# Side chains at the interface of a minibinder and a response regulator

Our target was a response regulator from Methanosarcinaceae, and the sequence shown may be just one domain of it.

Target sequence: MVEGKILVVEDEHIVAMGLRAMLRNLGYTVTGVASSGEEAISKAESTRPDLVLMDIMLKGDLDGIEASKEIKKRSGIPVVYLTACSDRKILEKIWNTGSGYIMKPFDEKDLKNGIDSVLMQYRLEKKNVKRSPEKFLEDSGELSTPSSFLSSYKGPK

Starting design, a helical minibinder of 90 residues: PIFTAADRRVFRRTEALLEQQEARYPAVVYEVASVYAHVRRGDLRGLEREIEQVMANVRRDVGDRRVQAQFLDVLRGLERIMRVQARLRQ

Picture the site in three parts. A target helix offered a largely nonpolar face, with Ile14, Val15, Met17, Gly18, Leu19 and Met22. Nearby loops held the acidic Glu10, Asp11, Glu12 and Asp55, along with Met57. Another loop presented Lys104, Pro105 and Phe106.

Every structure and outcome here was computed, and none was measured at the bench. In each round, replacements were made in the best design so far, which I'll call the template, and the variant was compared with it.

## Round 1: L18R

L18R deserves a look, because it impaired predicted binding. Leu18, on the binder's first helix, had rested against the target's Ile14, whereas the arginine variant could not be placed reliably. A charged group was probably a poor partner for that hydrocarbon side chain. Leucine stayed.

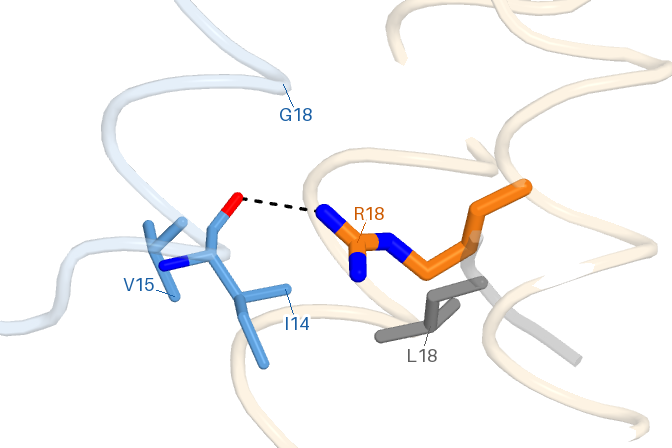
L18R beside target Ile14, Val15 and Gly18, with the old side chain in gray, the new one in orange and target residues in blue. The close-ups each come from a single predicted structure, whose polar contacts are dashed; some don't hold up in repeat predictions, and the text doesn't count them.

## Round 2: A33S, H38F and R41K

Once A33S, H38F and R41K were in the sequence, predicted affinity was lower. All three sat on the binder's second helix, where Ala33 had touched target Ile14 and Val15, His38 had met target Met57, and Arg41 had formed salt bridges with target Glu10 and Asp11. No dependable arrangement emerged, and we cannot divide the blame among the three. The template stood.

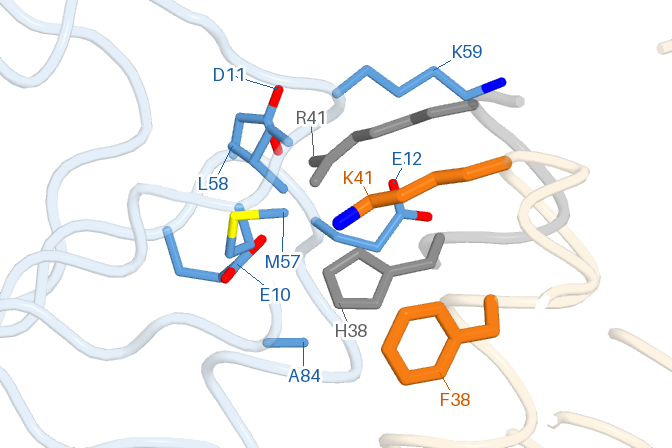
R41K and H38F, shown with target Glu10, Asp11, Glu12 and Met57.

## Round 3: D43N

With D43N, the binder was predicted to bind about as before. Asp43, in a binder loop, had leaned on target Met57, while asparagine found no consistent partner. Binder Glu22 also lost touch with target Ala21, and binder Arg41 lost its bridge to target Glu10. Apparently those contacts counted for little, but with nothing gained, Asp43 remained.

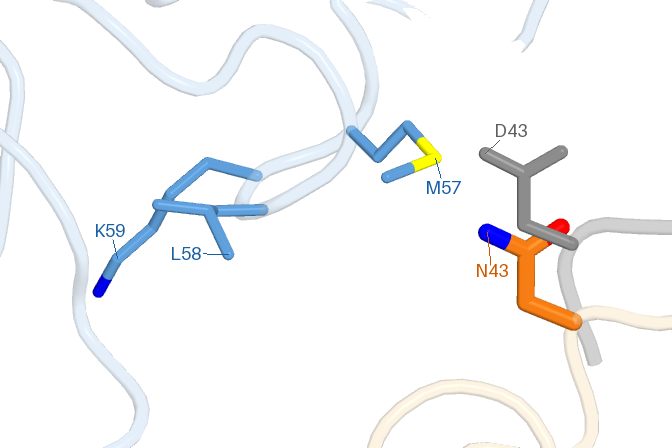
D43N near target Met57, Leu58 and Lys59.

## Round 4: Y30E

Y30E merits attention, because it weakened modelled binding. From the binder's second helix, Tyr30 had nestled among target Val15, Gly18, Leu19, Met22, Lys104 and Phe106, with a hydrogen bond to target Asp55. Glutamate left the complex uncertain. It presumably filled this mostly nonpolar pocket poorly and brought a negative charge close to another. Tyrosine was kept.

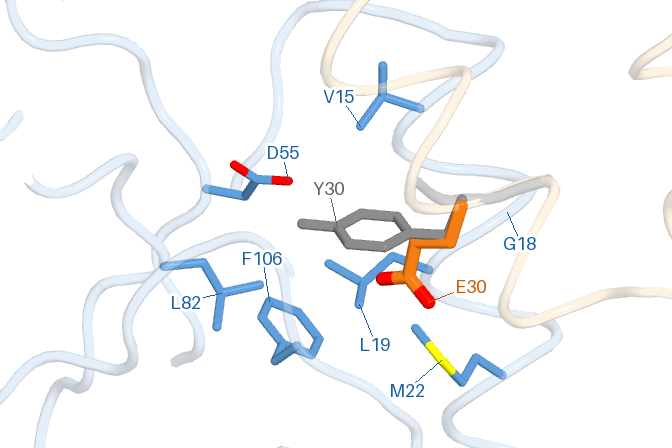
Y30E laid onto the template's pose, among target Val15, Leu19, Met22, Asp55 and Phe106.

## Round 5: E19Y

Once E19Y was in place, predicted affinity was higher. Glu19, on the binder's first helix, had only grazed target Met17, but tyrosine lay against both Met17 and Ile14. Covering that nonpolar patch with a broad ring plausibly explains the gain, even though binder Arg41 lost its bridge to target Glu10. This variant became the template.

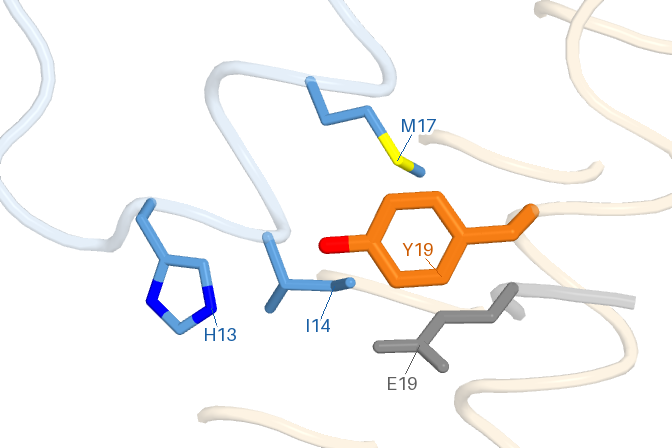
E19Y alongside target His13, Ile14 and Met17.

## Round 6: Y19I, A37N and R41K

Carrying Y19I, A37N and R41K, the binder was expected to bind far less readily. In the template, Tyr19 had covered target Ile14 and Met17, Ala37 had sat against target Glu12, and Arg41 had paired with target Asp11 and Glu12. The variant had no trustworthy placement. Both rounds containing R41K had now fared worse, but neither tested it alone. None of the three was retained.

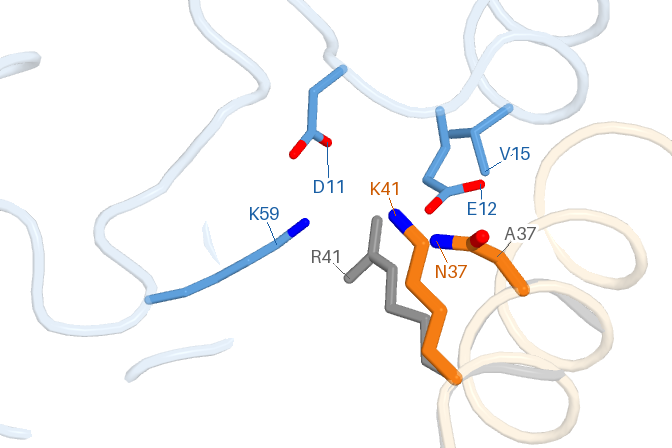
R41K and A37N superimposed on the template's pose, with target Asp11, Glu12, Val15 and Lys59.

## Round 7: Y30F

Y30F is worth a look, because it impaired computed binding. Phenylalanine is tyrosine without the hydroxyl, and its ring still met target Val15, Gly18, Leu19, Met22 and Phe106. Gone were the hydrogen bonds that this template's Tyr30 made to target Asp55 and Lys104. The pocket seemed to reward a polar tip on the ring, so tyrosine stayed.

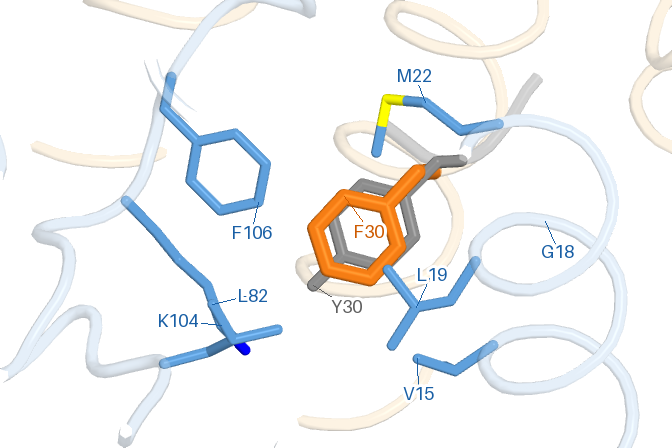
Y30F surrounded by target Val15, Gly18, Leu19, Met22, Lys104 and Phe106.

## Round 8: A33K

Once A33K was introduced, predicted affinity was much lower. The methyl group of binder Ala33 had fitted against target Ile14 and Val15. With lysine, no convincing complex formed, probably because a long, charged side chain had little room where the helices met. The template was unchanged.

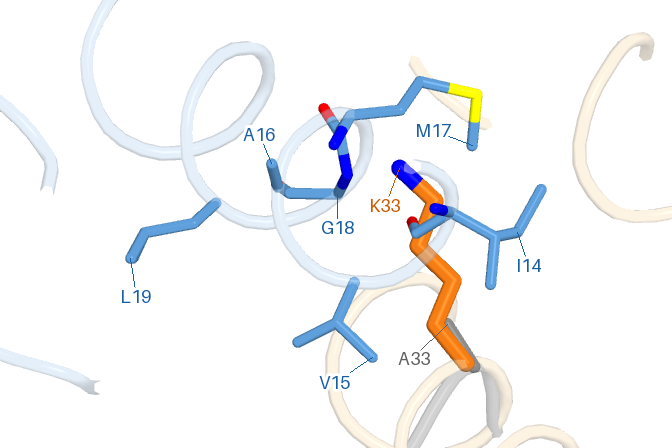
A33K laid onto the template's pose, beside the target stretch from Ile14 to Leu19.

## Round 9: A33H

With A33H, the binder was predicted to bind much less readily. The same contact with target Ile14 and Val15 was at stake, and again the binder's placement was uncertain. Histidine and lysine differ in shape and usual charge, so their shared result suggested that bulk or polarity was unwelcome here. Alanine stayed.

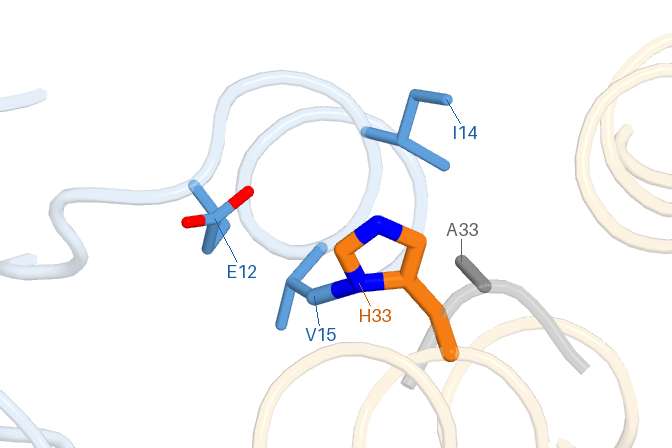
A33H next to target Glu12, Ile14 and Val15.

## Round 10: R41Y

R41Y deserves a moment, because it sharply impaired predicted binding. The template's Arg41 had formed salt bridges with target Asp11 and Glu12, and the tyrosine variant found no reliable fit. A neutral ring cannot supply that charge pairing, which likely accounts for the loss. Arginine was retained.

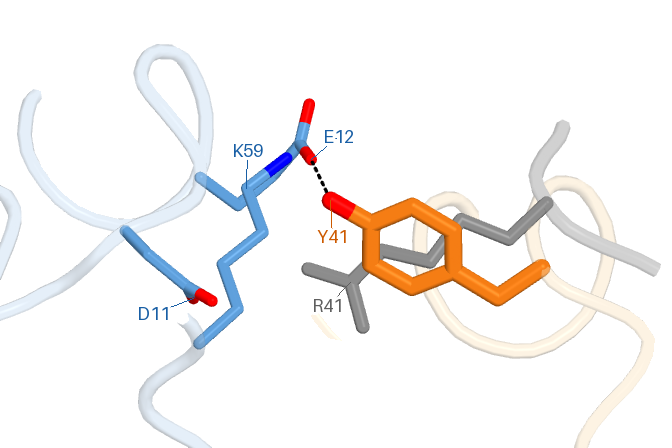
R41Y with target Asp11, Glu12 and Lys59.

## Round 11: Y19L

Once Y19L was in the sequence, computed affinity was far lower. Leucine might seem a natural partner for target Ile14 and Met17, where binder Tyr19 had rested, yet it gave no well-defined complex. Perhaps the ring's reach or flat face mattered, though the contacts don't explain so large a drop. The template kept Tyr19.

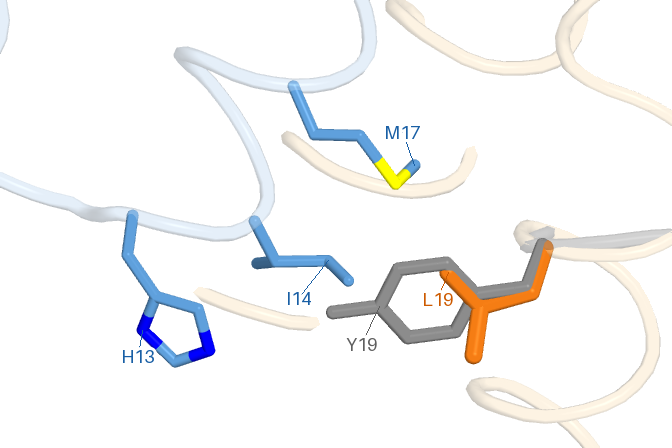
Y19L superimposed on the template's pose, near target His13, Ile14 and Met17.

## Round 12: R40D

Bearing R40D, the binder was expected to bind far less readily. Arg40, on the binder's second helix, had made a salt bridge with target Glu12. Aspartate reversed the charge, and the variant could not be positioned with confidence. Repulsion from the acidic loop is a reasonable reading. The replacement was dropped.

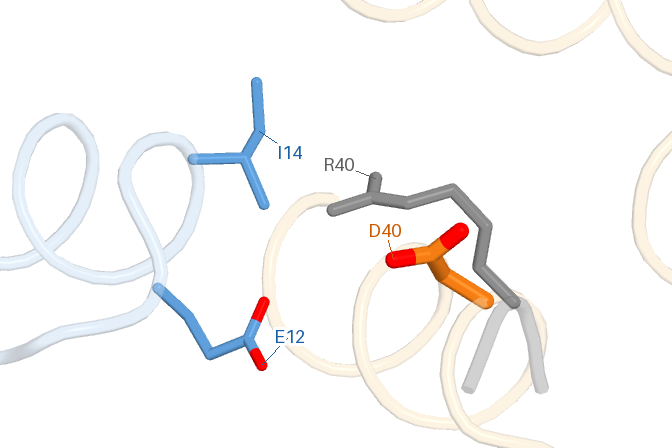
R40D beside target Glu12 and Ile14.

## Round 13: E22D, Y30Q and R40K

E22D, Y30Q and R40K are worth examining, because together they greatly weakened modelled binding. Binder Glu22 had touched target Met17, binder Tyr30 had filled the pocket, and binder Arg40 had paired with target Glu12. No credible arrangement remained. Earlier rounds make the missing ring a suspect, but the other two replacements may have contributed. The template stood.

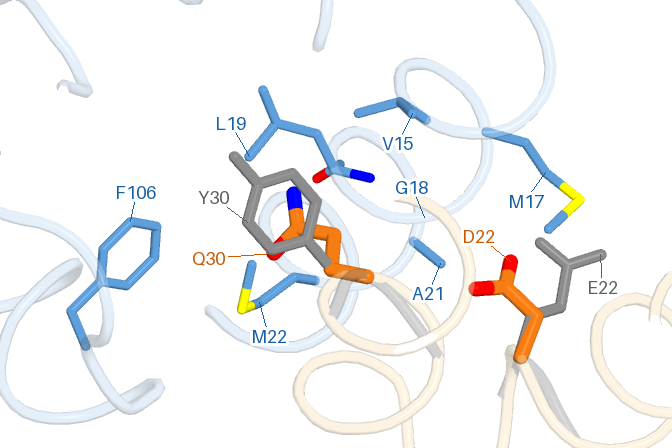
Y30Q and E22D laid onto the template's pose, with target Val15, Met17, Ala21, Met22 and Phe106.

## Round 14: E31Q

Once E31Q was in place, predicted affinity was much higher. Glu31, on the binder's second helix, had merely brushed target Pro105 and Phe106. Glutamine settled against Pro105 and made a hydrogen bond to the backbone of Phe106. The two side chains are nearly the same size, but an amide can donate a hydrogen bond and is easier to bury than a carboxylate, which probably let the target loop come closer.

Elsewhere, binder Ala27 reached target Met22, binder Arg49 hydrogen-bonded to the backbone of target Lys104, and binder Val54 met target Pro105. This variant became the template.

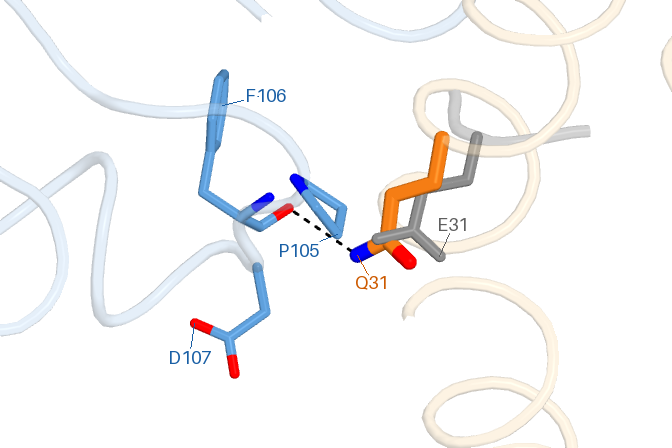
E31Q alongside target Pro105, Phe106 and Asp107.

## Round 15: L18V, E22V and E50M

With L18V, E22V and E50M, the binder was predicted to bind more readily. Its two new valines kept the old partners, target Ile14 and Met17 respectively. On the binder's third helix, Glu50 had only skimmed target Ala84, Lys104 and Pro105, whereas methionine lay against Lys104. Binder Ser34 lost its hydrogen bond to that lysine. Trading two acids for nonpolar side chains may have helped, but no single replacement can take the credit. All three were carried forward.

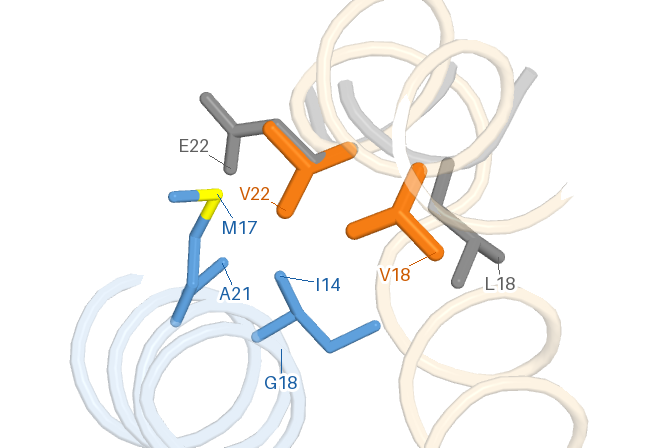
E22V and L18V with target Ile14, Met17, Gly18 and Ala21.

## The design with L18V, E19Y, E22V, E31Q and E50M

That variant was the best overall. It had a confidently modelled interface and ranked far above the start in predicted binding.

Final sequence: PIFTAADRRVFRRTEALVYQQVARYPAVVYQVASVYAHVRRGDLRGLERMIEQVMANVRRDVGDRRVQAQFLDVLRGLERIMRVQARLRQ

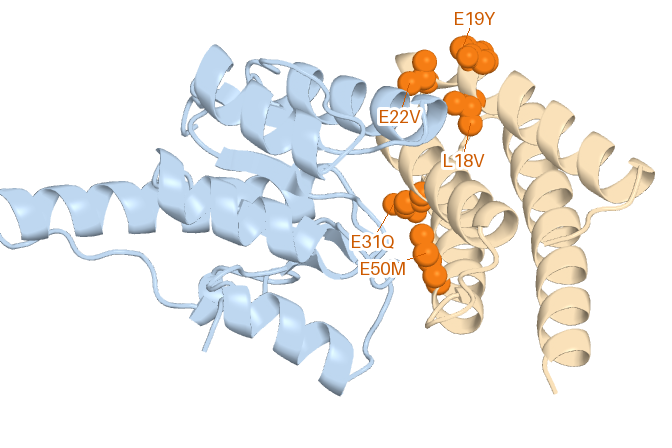
The whole final complex, with the target in pale blue, the binder in pale orange and side chains that differ from the start as orange spheres.

## What this target wants from a binder

So what should you take away? The predictions favored an interface carried by the binder's second helix. That meant tyrosine at 30, with its ring in the pocket and its hydroxyl at target Asp55, and neutral glutamine at 31, against target Pro105 and Phe106. It also meant a small alanine at 33, and arginines at 40 and 41 facing the target's acidic loop.

On the binder's first helix, they favored tyrosine at 19 over target Ile14 and Met17. Valines at binder positions 18 and 22, with methionine at 50 on the third helix, were supported only as a set.

As for what to avoid in the binder, the predictions went against arginine at 18, leucine at 19, losing the hydroxyl or the whole ring at 30, bulky polar residues at 33, an acid at 40 and a neutral ring at 41.